# Nanobody mutations against a Fusobacterium KTSC domain-containing protein

Target, a KTSC domain-containing protein from Fusobacterium: MDNIFLKNLDSELLKHLEYIPDKNILVVTFQNNNEYLYENVTSEIFETLKTAKSNPLYEYSYGKCFHRLIRSFPDVYIFHKIG

Starting nanobody, numbered sequentially along the chain: QVQLQESGGGLVAAGGSLRLSCAASGNTFGIHRMGWYRQAPGKERELVASIIRGGGTDYADSVKGRFTISRDNAKNTVYLAMASLKPEDTAVYYCAAKQLIIYDGPPSGVLVNNYWGQGTQVTVSS

Co-folded model of the target and the binder:
Amino acid sequence: MDNIFLKNLDSELLKHLEYIPDKNILVVTFQNNNEYLYENVTSEIFETLKTAKSNPLYEYSYGKCFHRLIRSFPDVYIFHKIG
Amino acid sequence: QVQLQESGGGLVAAGGSLRLSCAASGNTFGIHRMGWYRQAPGKERELVASIIRGGGTDYADSVKGRFTISRDNAKNTVYLAMASLKPEDTAVYYCAAKQLIIYDGPPSGVLVNNYWGQGTQVTVSS
Repeated sequence: MDNIFLKNLDSELLKHLEYIPDKNILVVTFQNNNEYLYENVTSEIFETLKTAKSNPLYEYSYGKCFHRLIRSFPDVYIFHKIG
Repeated sequence: QVQLQESGGGLVAAGGSLRLSCAASGNTFGIHRMGWYRQAPGKERELVASIIRGGGTDYADSVKGRFTISRDNAKNTVYLAMASLKPEDTAVYYCAAKQLIIYDGPPSGVLVNNYWGQGTQVTVSS
């Protein structure tokens, strides 16, 4: 499966996303240029994040979606700072 | 192991242009991010521009609108097109690459390797 890239997101928090579906890994570049890798991100979770701008549950926001789905559960989505 | 080879530096008049290239060779699997840093005499090394495999770019504020980074994934090569050069852009420019090695299994492991080129001098005369 090919990696999925979203770049230059319309978000005050998130800049780039790379999703590695074969490993359930999400790599995030933040607007401050910090970079994190998140484990255990299933394709369903990533798809929800990918479509956040059309989802009223997350107020049409990538940042709110990322926080509520992933960042709020650090025991589930194990993270590594990589840059 | 990854080797980075820069080219394209030199002397140029203010307002001029240069194009830097950096080719990665060796064990290039997993190179996620490539980019350029620069270091002027007496200054700390600073990010100029970087690009991830998918094409997302990052620029220092001081070069936005003047510099363009691009990448040829098939050649493992990154380019920096520099336009409207100023004396303040004078520095040694270093190619950098970040390689991610992802190990399967619990606990999963991530190895981050950072590689640097030897640097290429860019001198902008006033």

All structures and binding effects described here were computed, and none is an experimental finding.

## Step 1: Gly54Ala and Asp58Asn

In terms of predicted binding, Gly54Ala with Asp58Asn made the binder inferior to its parent, the starting design. In the binder's CDR2, Gly54 had grazed target Phe5 and Lys7, while Asp58 had formed a salt bridge with Lys15 and a hydrogen bond to His16. Asparagine lacks the charge for that bridge, but the variant could not be placed reliably and neither mutation was tested alone.

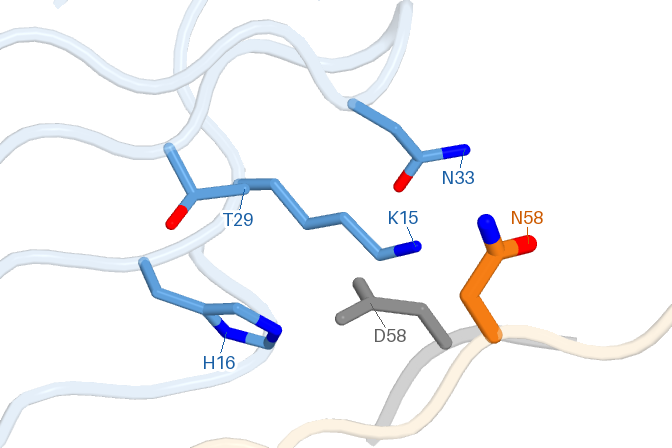
Asp58Asn near target Lys15 and His16, with the old side chain in gray, the new one in orange and target residues in blue. In every panel, a dashed line is a polar contact in that particular model; some don't hold up in repeat predictions, and the text doesn't count them.

## Step 2: Ser108Leu

Introducing Ser108Leu increased the binder's predicted affinity. In CDR3, serine's hydrogen bond to target Glu39 gave way to leucine packing against Ile25 and Glu39. Covering this partly nonpolar strand surface probably outweighed the lost bond. The variant became the parent.

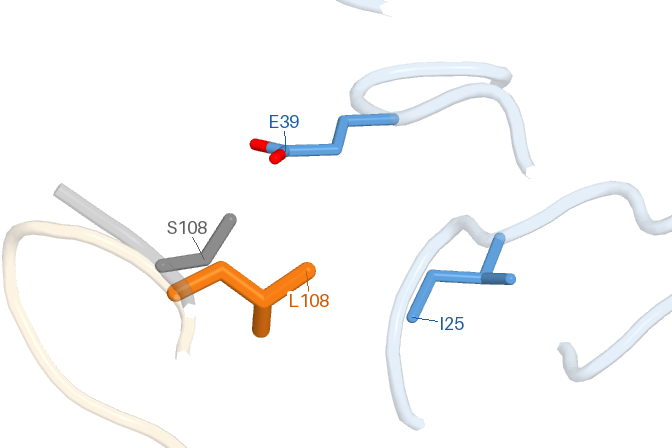
Ser108Leu beside target Ile25 and Glu39.

## Step 3: Asp58Ser and Leu108Phe

With Asp58Ser and Leu108Phe swapped in, the nanobody ended up a weaker binder in the model. Its position on the target was uncertain. Serine could not reproduce the salt bridge to target Lys15, and a rigid phenyl ring may have fitted less well than leucine against Ile25 and Glu39. Either could account for the decline.

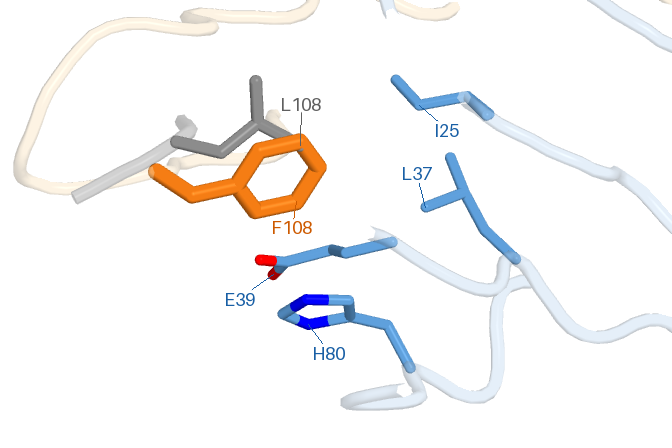
Leu108Phe with target Ile25, Leu37, Glu39 and His80.

## Step 4: Gly55His and Lys98Glu

Gly55His with Lys98Glu was predicted to make the binder far inferior to the parent. Lys98, in CDR3, had formed a salt bridge with target Glu35 and a hydrogen bond to the Ile82 backbone. Glutamate would be expected to repel Glu35, while histidine added bulk where Gly55 had skimmed target Lys7. No dependable pose emerged to separate these effects.

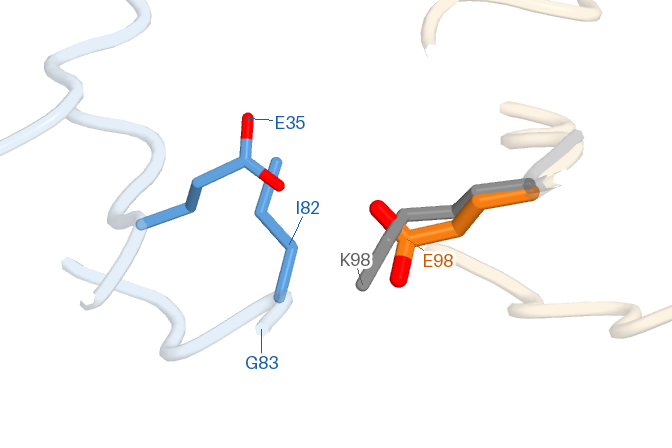
Lys98Glu, overlaid on the parent's pose, near target Glu35 and Ile82.

## Step 5: Gln99Glu

Introducing Gln99Glu left the computed affinity essentially unchanged. Neither side chain at this CDR3 position held a persistent contact with the target, which probably explains why the added charge was tolerated. The parent kept Gln99.

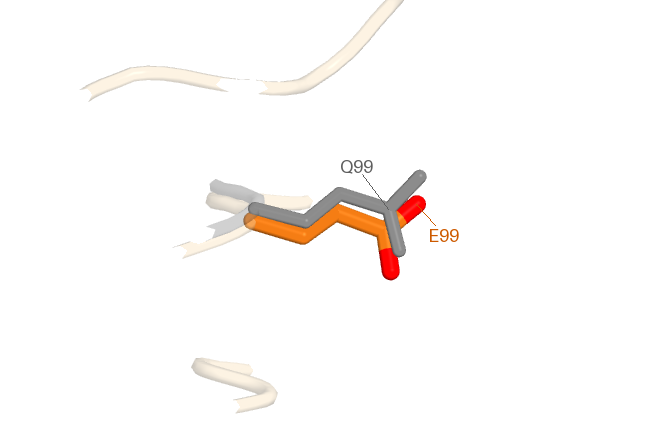
Gln99Glu, with no target residue close enough to be drawn.

## Step 6: Gly56Thr

Swapping in Gly56Thr gave a much weaker predicted binder, with no well-defined pose. Gly56, in CDR2, had only brushed target Lys7 and His16. Glycine takes up little room and allows backbone angles that other residues disfavor, so the loop may have relied on it for close approach or for shape.

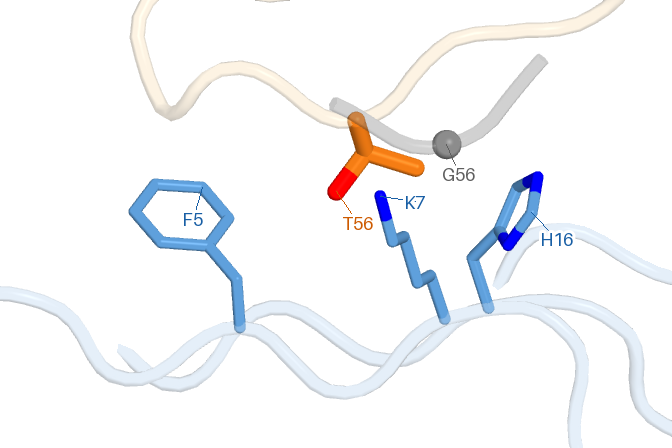
Gly56Thr near target Phe5, Lys7 and His16.

## Step 7: Ile52Tyr and Asp104Gly

For modelled binding, Ile52Tyr with Asp104Gly made the binder superior to the parent. In CDR2, tyrosine kept isoleucine's packing on target His16 and also reached Thr29, although binder Arg33 lost its hydrogen bond to Thr29. In CDR3, glycine gave up the salt bridge from Asp104 to target Lys23 and made no lasting contact.

Wider packing or a freer loop may have paid for these losses, but the contributions were not separable. Both mutations were carried forward.

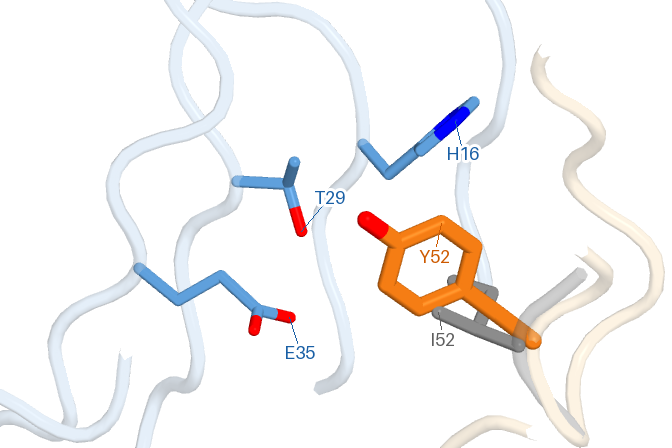
Ile52Tyr with target His16, Thr29 and Glu35.

## Step 8: Lys98Arg

Introducing Lys98Arg left predicted affinity about where it was. Arginine preserved both the salt bridge to target Glu35 and the hydrogen bond to the Ile82 backbone, suggesting that either long, basic side chain could serve. New packing of binder Tyr52 on Glu35 brought no evident benefit, and the parent retained Lys98.

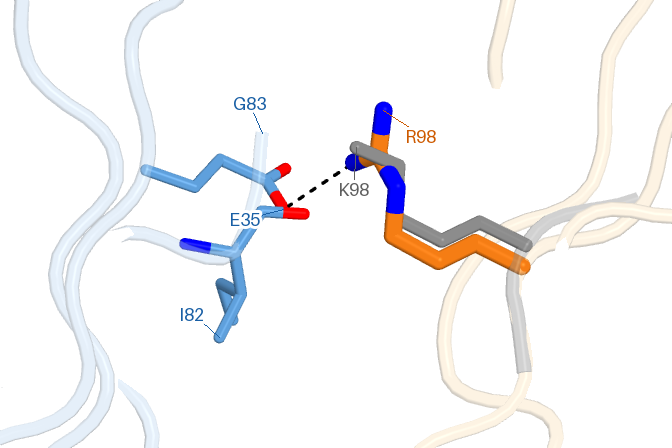
Lys98Arg near target Glu35, Ile82 and Gly83.

## Step 9: Tyr52Leu and Leu108Ala

With Tyr52Leu and Leu108Ala swapped in, the nanobody became a stronger binder in the model. Leu52 still packed on target His16 but no longer on Thr29, and binder Arg33 regained its hydrogen bond to Thr29. Ala108 lost leucine's packing on Ile25 and Glu39 while keeping the backbone hydrogen bond that Leu108 had made to Glu39.

Binder Pro106 and Pro107 now rested against the target's loop residues Asn40 and Ile78, respectively. Smaller side chains may thus have let their neighbors settle better, an advantage that could exceed the leucine packing gained in step 2. Neither mutation could be credited alone, and both entered the new parent.

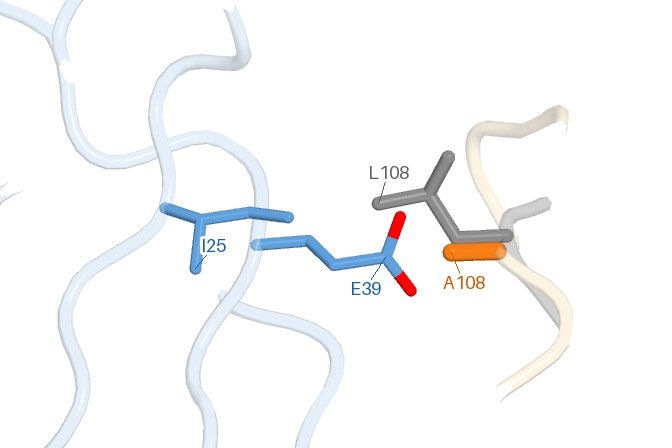
Leu108Ala beside target Ile25 and Glu39.

## Step 10: Gly56His and Pro107Ser

In terms of predicted binding, Gly56His with Pro107Ser left the binder far inferior to the parent, and its placement was unreliable. Histidine put a ring where glycine had lain close to target Lys7 and His16, and serine removed the proline that had packed on Ile78. Given step 6, losing Gly56 might have been enough.

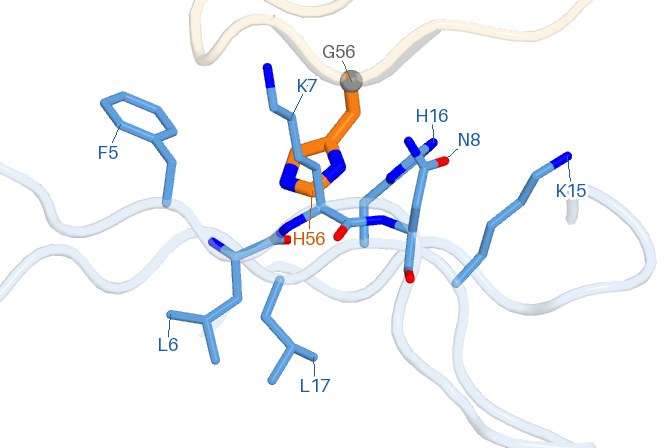
Gly56His, overlaid on the parent's pose, near target Phe5, Lys7, Lys15 and His16.

## Step 11: Gly56Leu and Ile102Val

Introducing Gly56Leu and Ile102Val sharply decreased the computed affinity. Leu56 packed on target Lys7, Lys15 and His16, but binder Arg33 lost its hydrogen bond to Thr29. In CDR3, the shorter Val102 kept isoleucine's contact with target Ile25 and lost the one with Leu37. The added packing did not compensate, perhaps because a side chain at position 56 distorted CDR2, although the valine may have contributed.

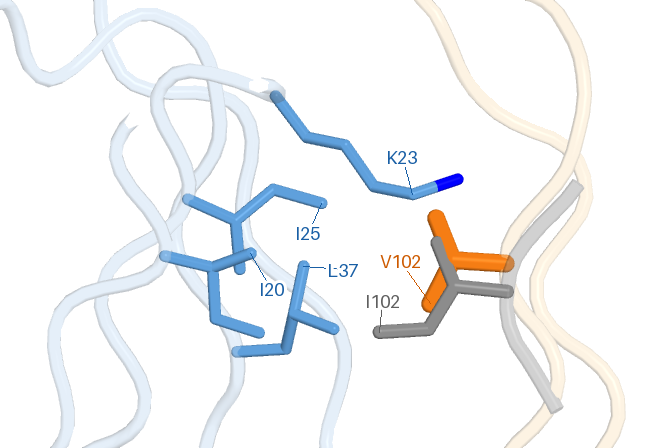
Ile102Val with target Ile20, Lys23, Ile25 and Leu37.

## Step 12: Pro106Leu

Swapping in Pro106Leu produced a weaker predicted binder. Proline had packed on target Asn40, whereas leucine made only glancing contact with Glu39 and Asn40. New packing of binder Ile102 on target Lys23 did not make up the difference. Proline's ring probably supplied both a close fit and a restrained CDR3 backbone.

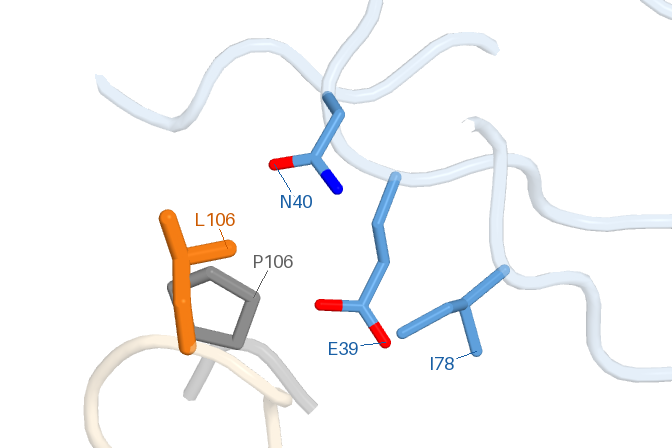
Pro106Leu near target Glu39, Asn40 and Ile78.

## Step 13: Gly104Asp and Ala108Arg

Gly104Asp with Ala108Arg was predicted to make the binder far inferior to the parent. Asp104 restored the salt bridge to target Lys23. In place of alanine's backbone hydrogen bond, Arg108 formed a salt bridge with Glu39, packed on Ile25 and Glu39, and hydrogen-bonded to the Lys23 backbone.

However, binder Pro106 and Pro107 lost their packing on target Asn40 and Ile78. The pair may have shifted CDR3, and exposed salt bridges often repay little because their charges are already well solvated by water.

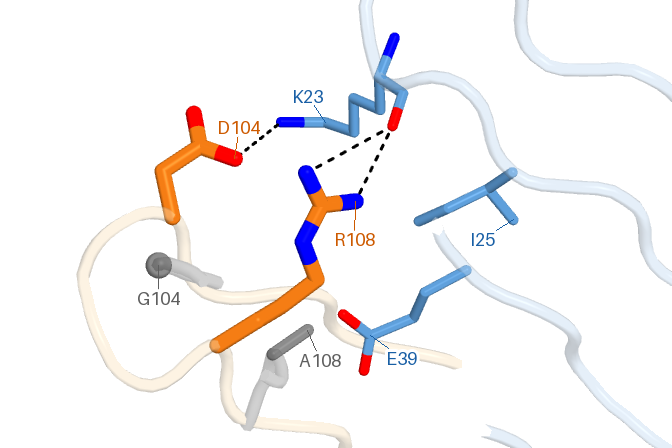
Ala108Arg and Gly104Asp with target Lys23, Ile25 and Glu39.

## Step 14: Gly55Val and Pro107Val

Introducing Gly55Val and Pro107Val greatly decreased the modelled affinity and left the pose unresolved. One valine added a branched side chain where glycine had skimmed target Lys7, and the other replaced the rigid ring that had packed on Ile78. Either could have altered a loop's shape.

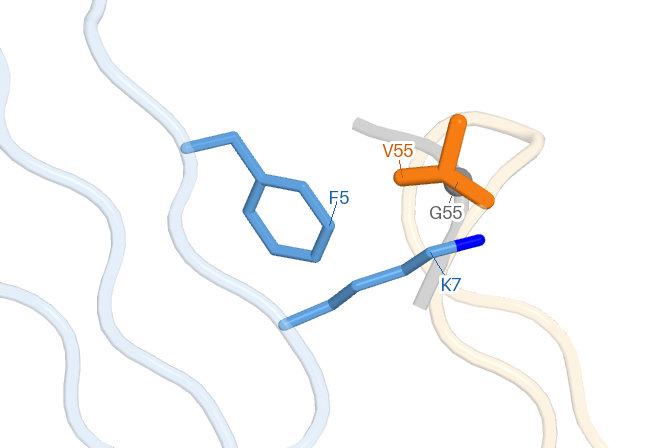
Gly55Val near target Phe5 and Lys7.

## Step 15: Arg33Lys and Gly56Asn

With Arg33Lys and Gly56Asn swapped in, the nanobody ended up a much weaker predicted binder. In CDR1, lysine kept arginine's salt bridge to target Glu35 but not its hydrogen bond to Thr29. Asn56 packed on target Lys7 and His16 and hydrogen-bonded to His16 and the Leu6 backbone. As in step 11, richer contacts at position 56 accompanied a poorer result, consistent with a need for glycine, though the lysine may have shared the cost.

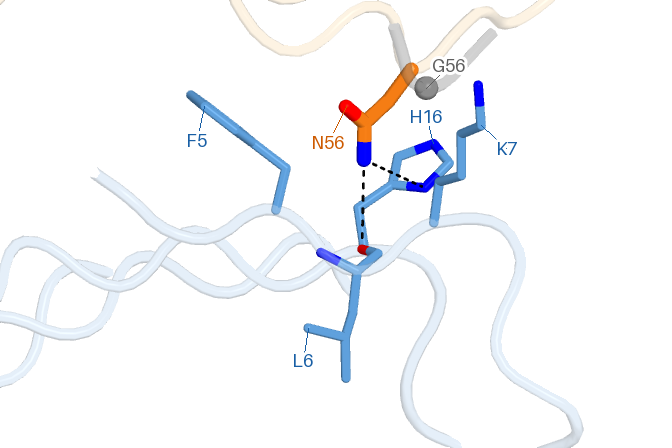
Gly56Asn with target Phe5, Leu6, Lys7 and His16.

## Step 16: His32Tyr and Gly56Ser

For computed binding, His32Tyr with Gly56Ser made the binder far inferior to the parent. His32, in CDR1, had hydrogen-bonded to target Glu35, an arrangement the longer tyrosine might not preserve. Even a small serine could have disturbed the loop at Gly56. Without a trustworthy pose, the cause remained open.

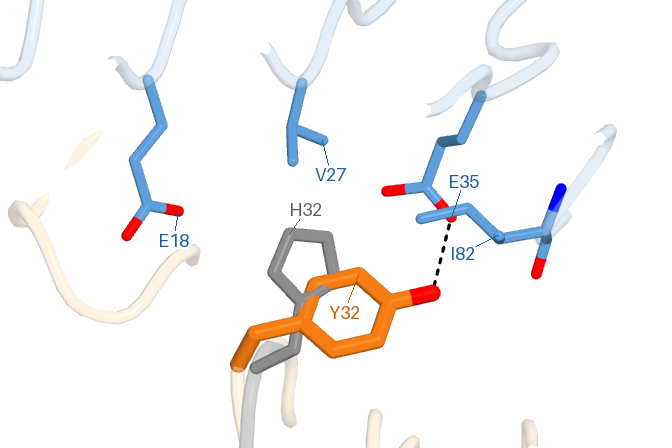
His32Tyr near target Glu18, Val27, Glu35 and Ile82.

## Step 17: Ile102Trp

Introducing Ile102Trp steeply decreased predicted affinity, and the variant could not be positioned with certainty. Isoleucine had packed on target Ile25 and Leu37. Tryptophan is also hydrophobic, but its broad, rigid ring system was probably a poor match for this aliphatic patch.

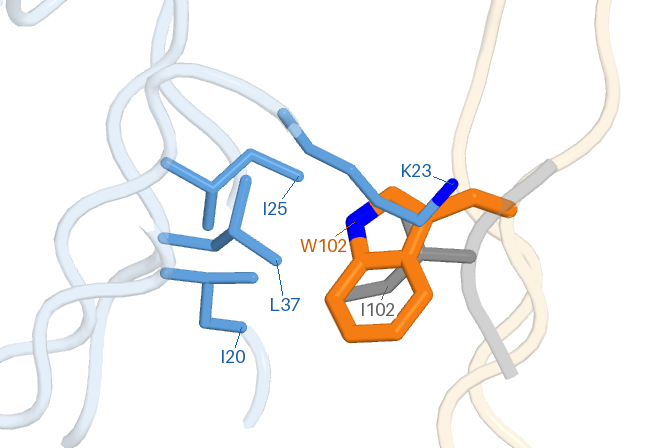
Ile102Trp with target Ile20, Lys23, Ile25 and Leu37.

## Step 18: His32Arg and Lys98Arg

Swapping in His32Arg and Lys98Arg gave a much weaker binder in the model. Arg32 replaced histidine's hydrogen bond to target Glu35 with salt bridges to Glu18 and Glu35, and packed on Val27. Arg98 kept the bridge to Glu35 but lost the hydrogen bond to the Ile82 backbone. Binder Arg53 also lost its salt bridge to Glu18, and Pro107 its packing on Ile78.

Since Lys98Arg alone had been neutral in an earlier parent, Arg32 or the combination was the likelier cause, perhaps by crowding basic side chains around the same glutamates.

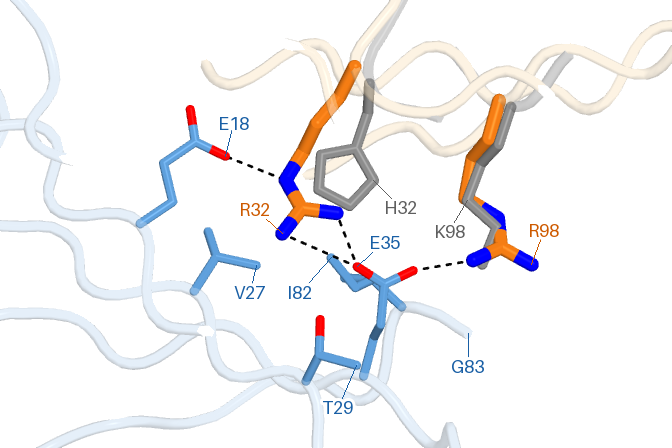
His32Arg and Lys98Arg with target Glu18, Val27, Glu35 and Ile82.

## Step 19: Arg33Asn

In terms of predicted binding, Arg33Asn made the binder far inferior to the parent. The short, neutral asparagine made no stable target contact, forfeiting arginine's salt bridge to Glu35 and hydrogen bond to Thr29. A new hydrogen bond from binder Asp58 to the target's own Asn33 did not compensate. Position 33 appeared to need arginine's reach and charge.

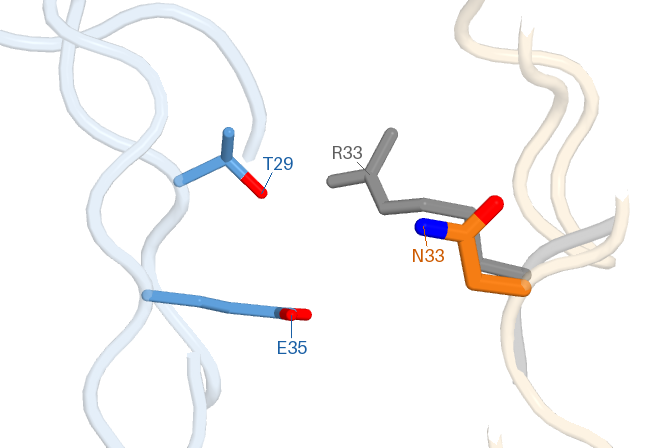
Arg33Asn near target Thr29 and Glu35.

## The final design

The best design was the parent established in step 9, which differed from the start by Ile52Leu, Asp104Gly and Ser108Ala. It was predicted to bind far better than the starting nanobody, and its interface was modelled with confidence.

Final sequence: QVQLQESGGGLVAAGGSLRLSCAASGNTFGIHRMGWYRQAPGKERELVASILRGGGTDYADSVKGRFTISRDNAKNTVYLAMASLKPEDTAVYYCAAKQLIIYGGPPAGVLVNNYWGQGTQVTVSS

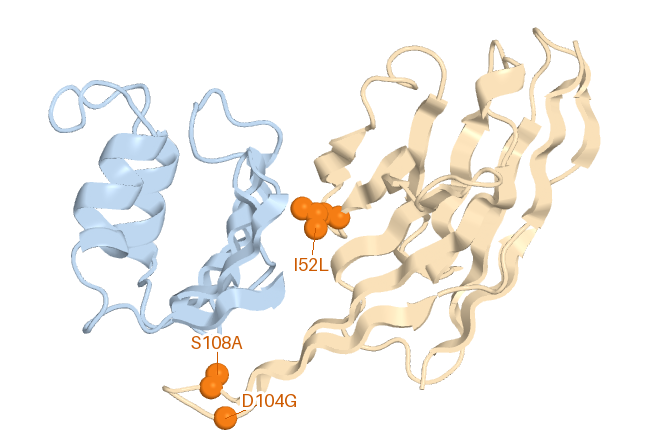
The whole final complex, with the target in pale blue, the binder in pale orange and the side chains that differ from the start as orange spheres.

## What the predictions favor against this target

On the polar part of the target's strands, the predictions favored binder Arg33 reaching Glu35 and Thr29, histidine at 32 bonding to Glu35, and lysine or arginine at 98 linking Glu35 with the Ile82 backbone. Binder Arg53 paired with target Glu18 and Asp58 with Lys15, while Leu52 covered His16. Of these binder positions, only 33 and 98 were mutated singly.

The nonpolar surface was matched by medium-sized aliphatic side chains: binder Ile102 on target Ile25 and Leu37, Val110 on Leu37 and His80, and Leu100 and Val112 on Ile82, although the last three positions were never varied. Prolines at 106 and 107 met target Asn40 and Ile78. Leucine improved on serine at 108, but the best combination used alanine, bonded to Glu39 through its backbone, with glycine at 104.

The predictions argued against replacing binder Gly56, shortening and neutralizing Arg33, placing tryptophan at 102 or exchanging Pro106 for leucine. On evidence from paired mutations only, they also discouraged side chains at 54 and 55, larger residues at 32, an acid at 98, phenylalanine or arginine at 108, and the loss of Asp58 or Pro107. Overall, they favored compact residues that preserved the existing fit over larger ones that added contacts at their neighbors' expense.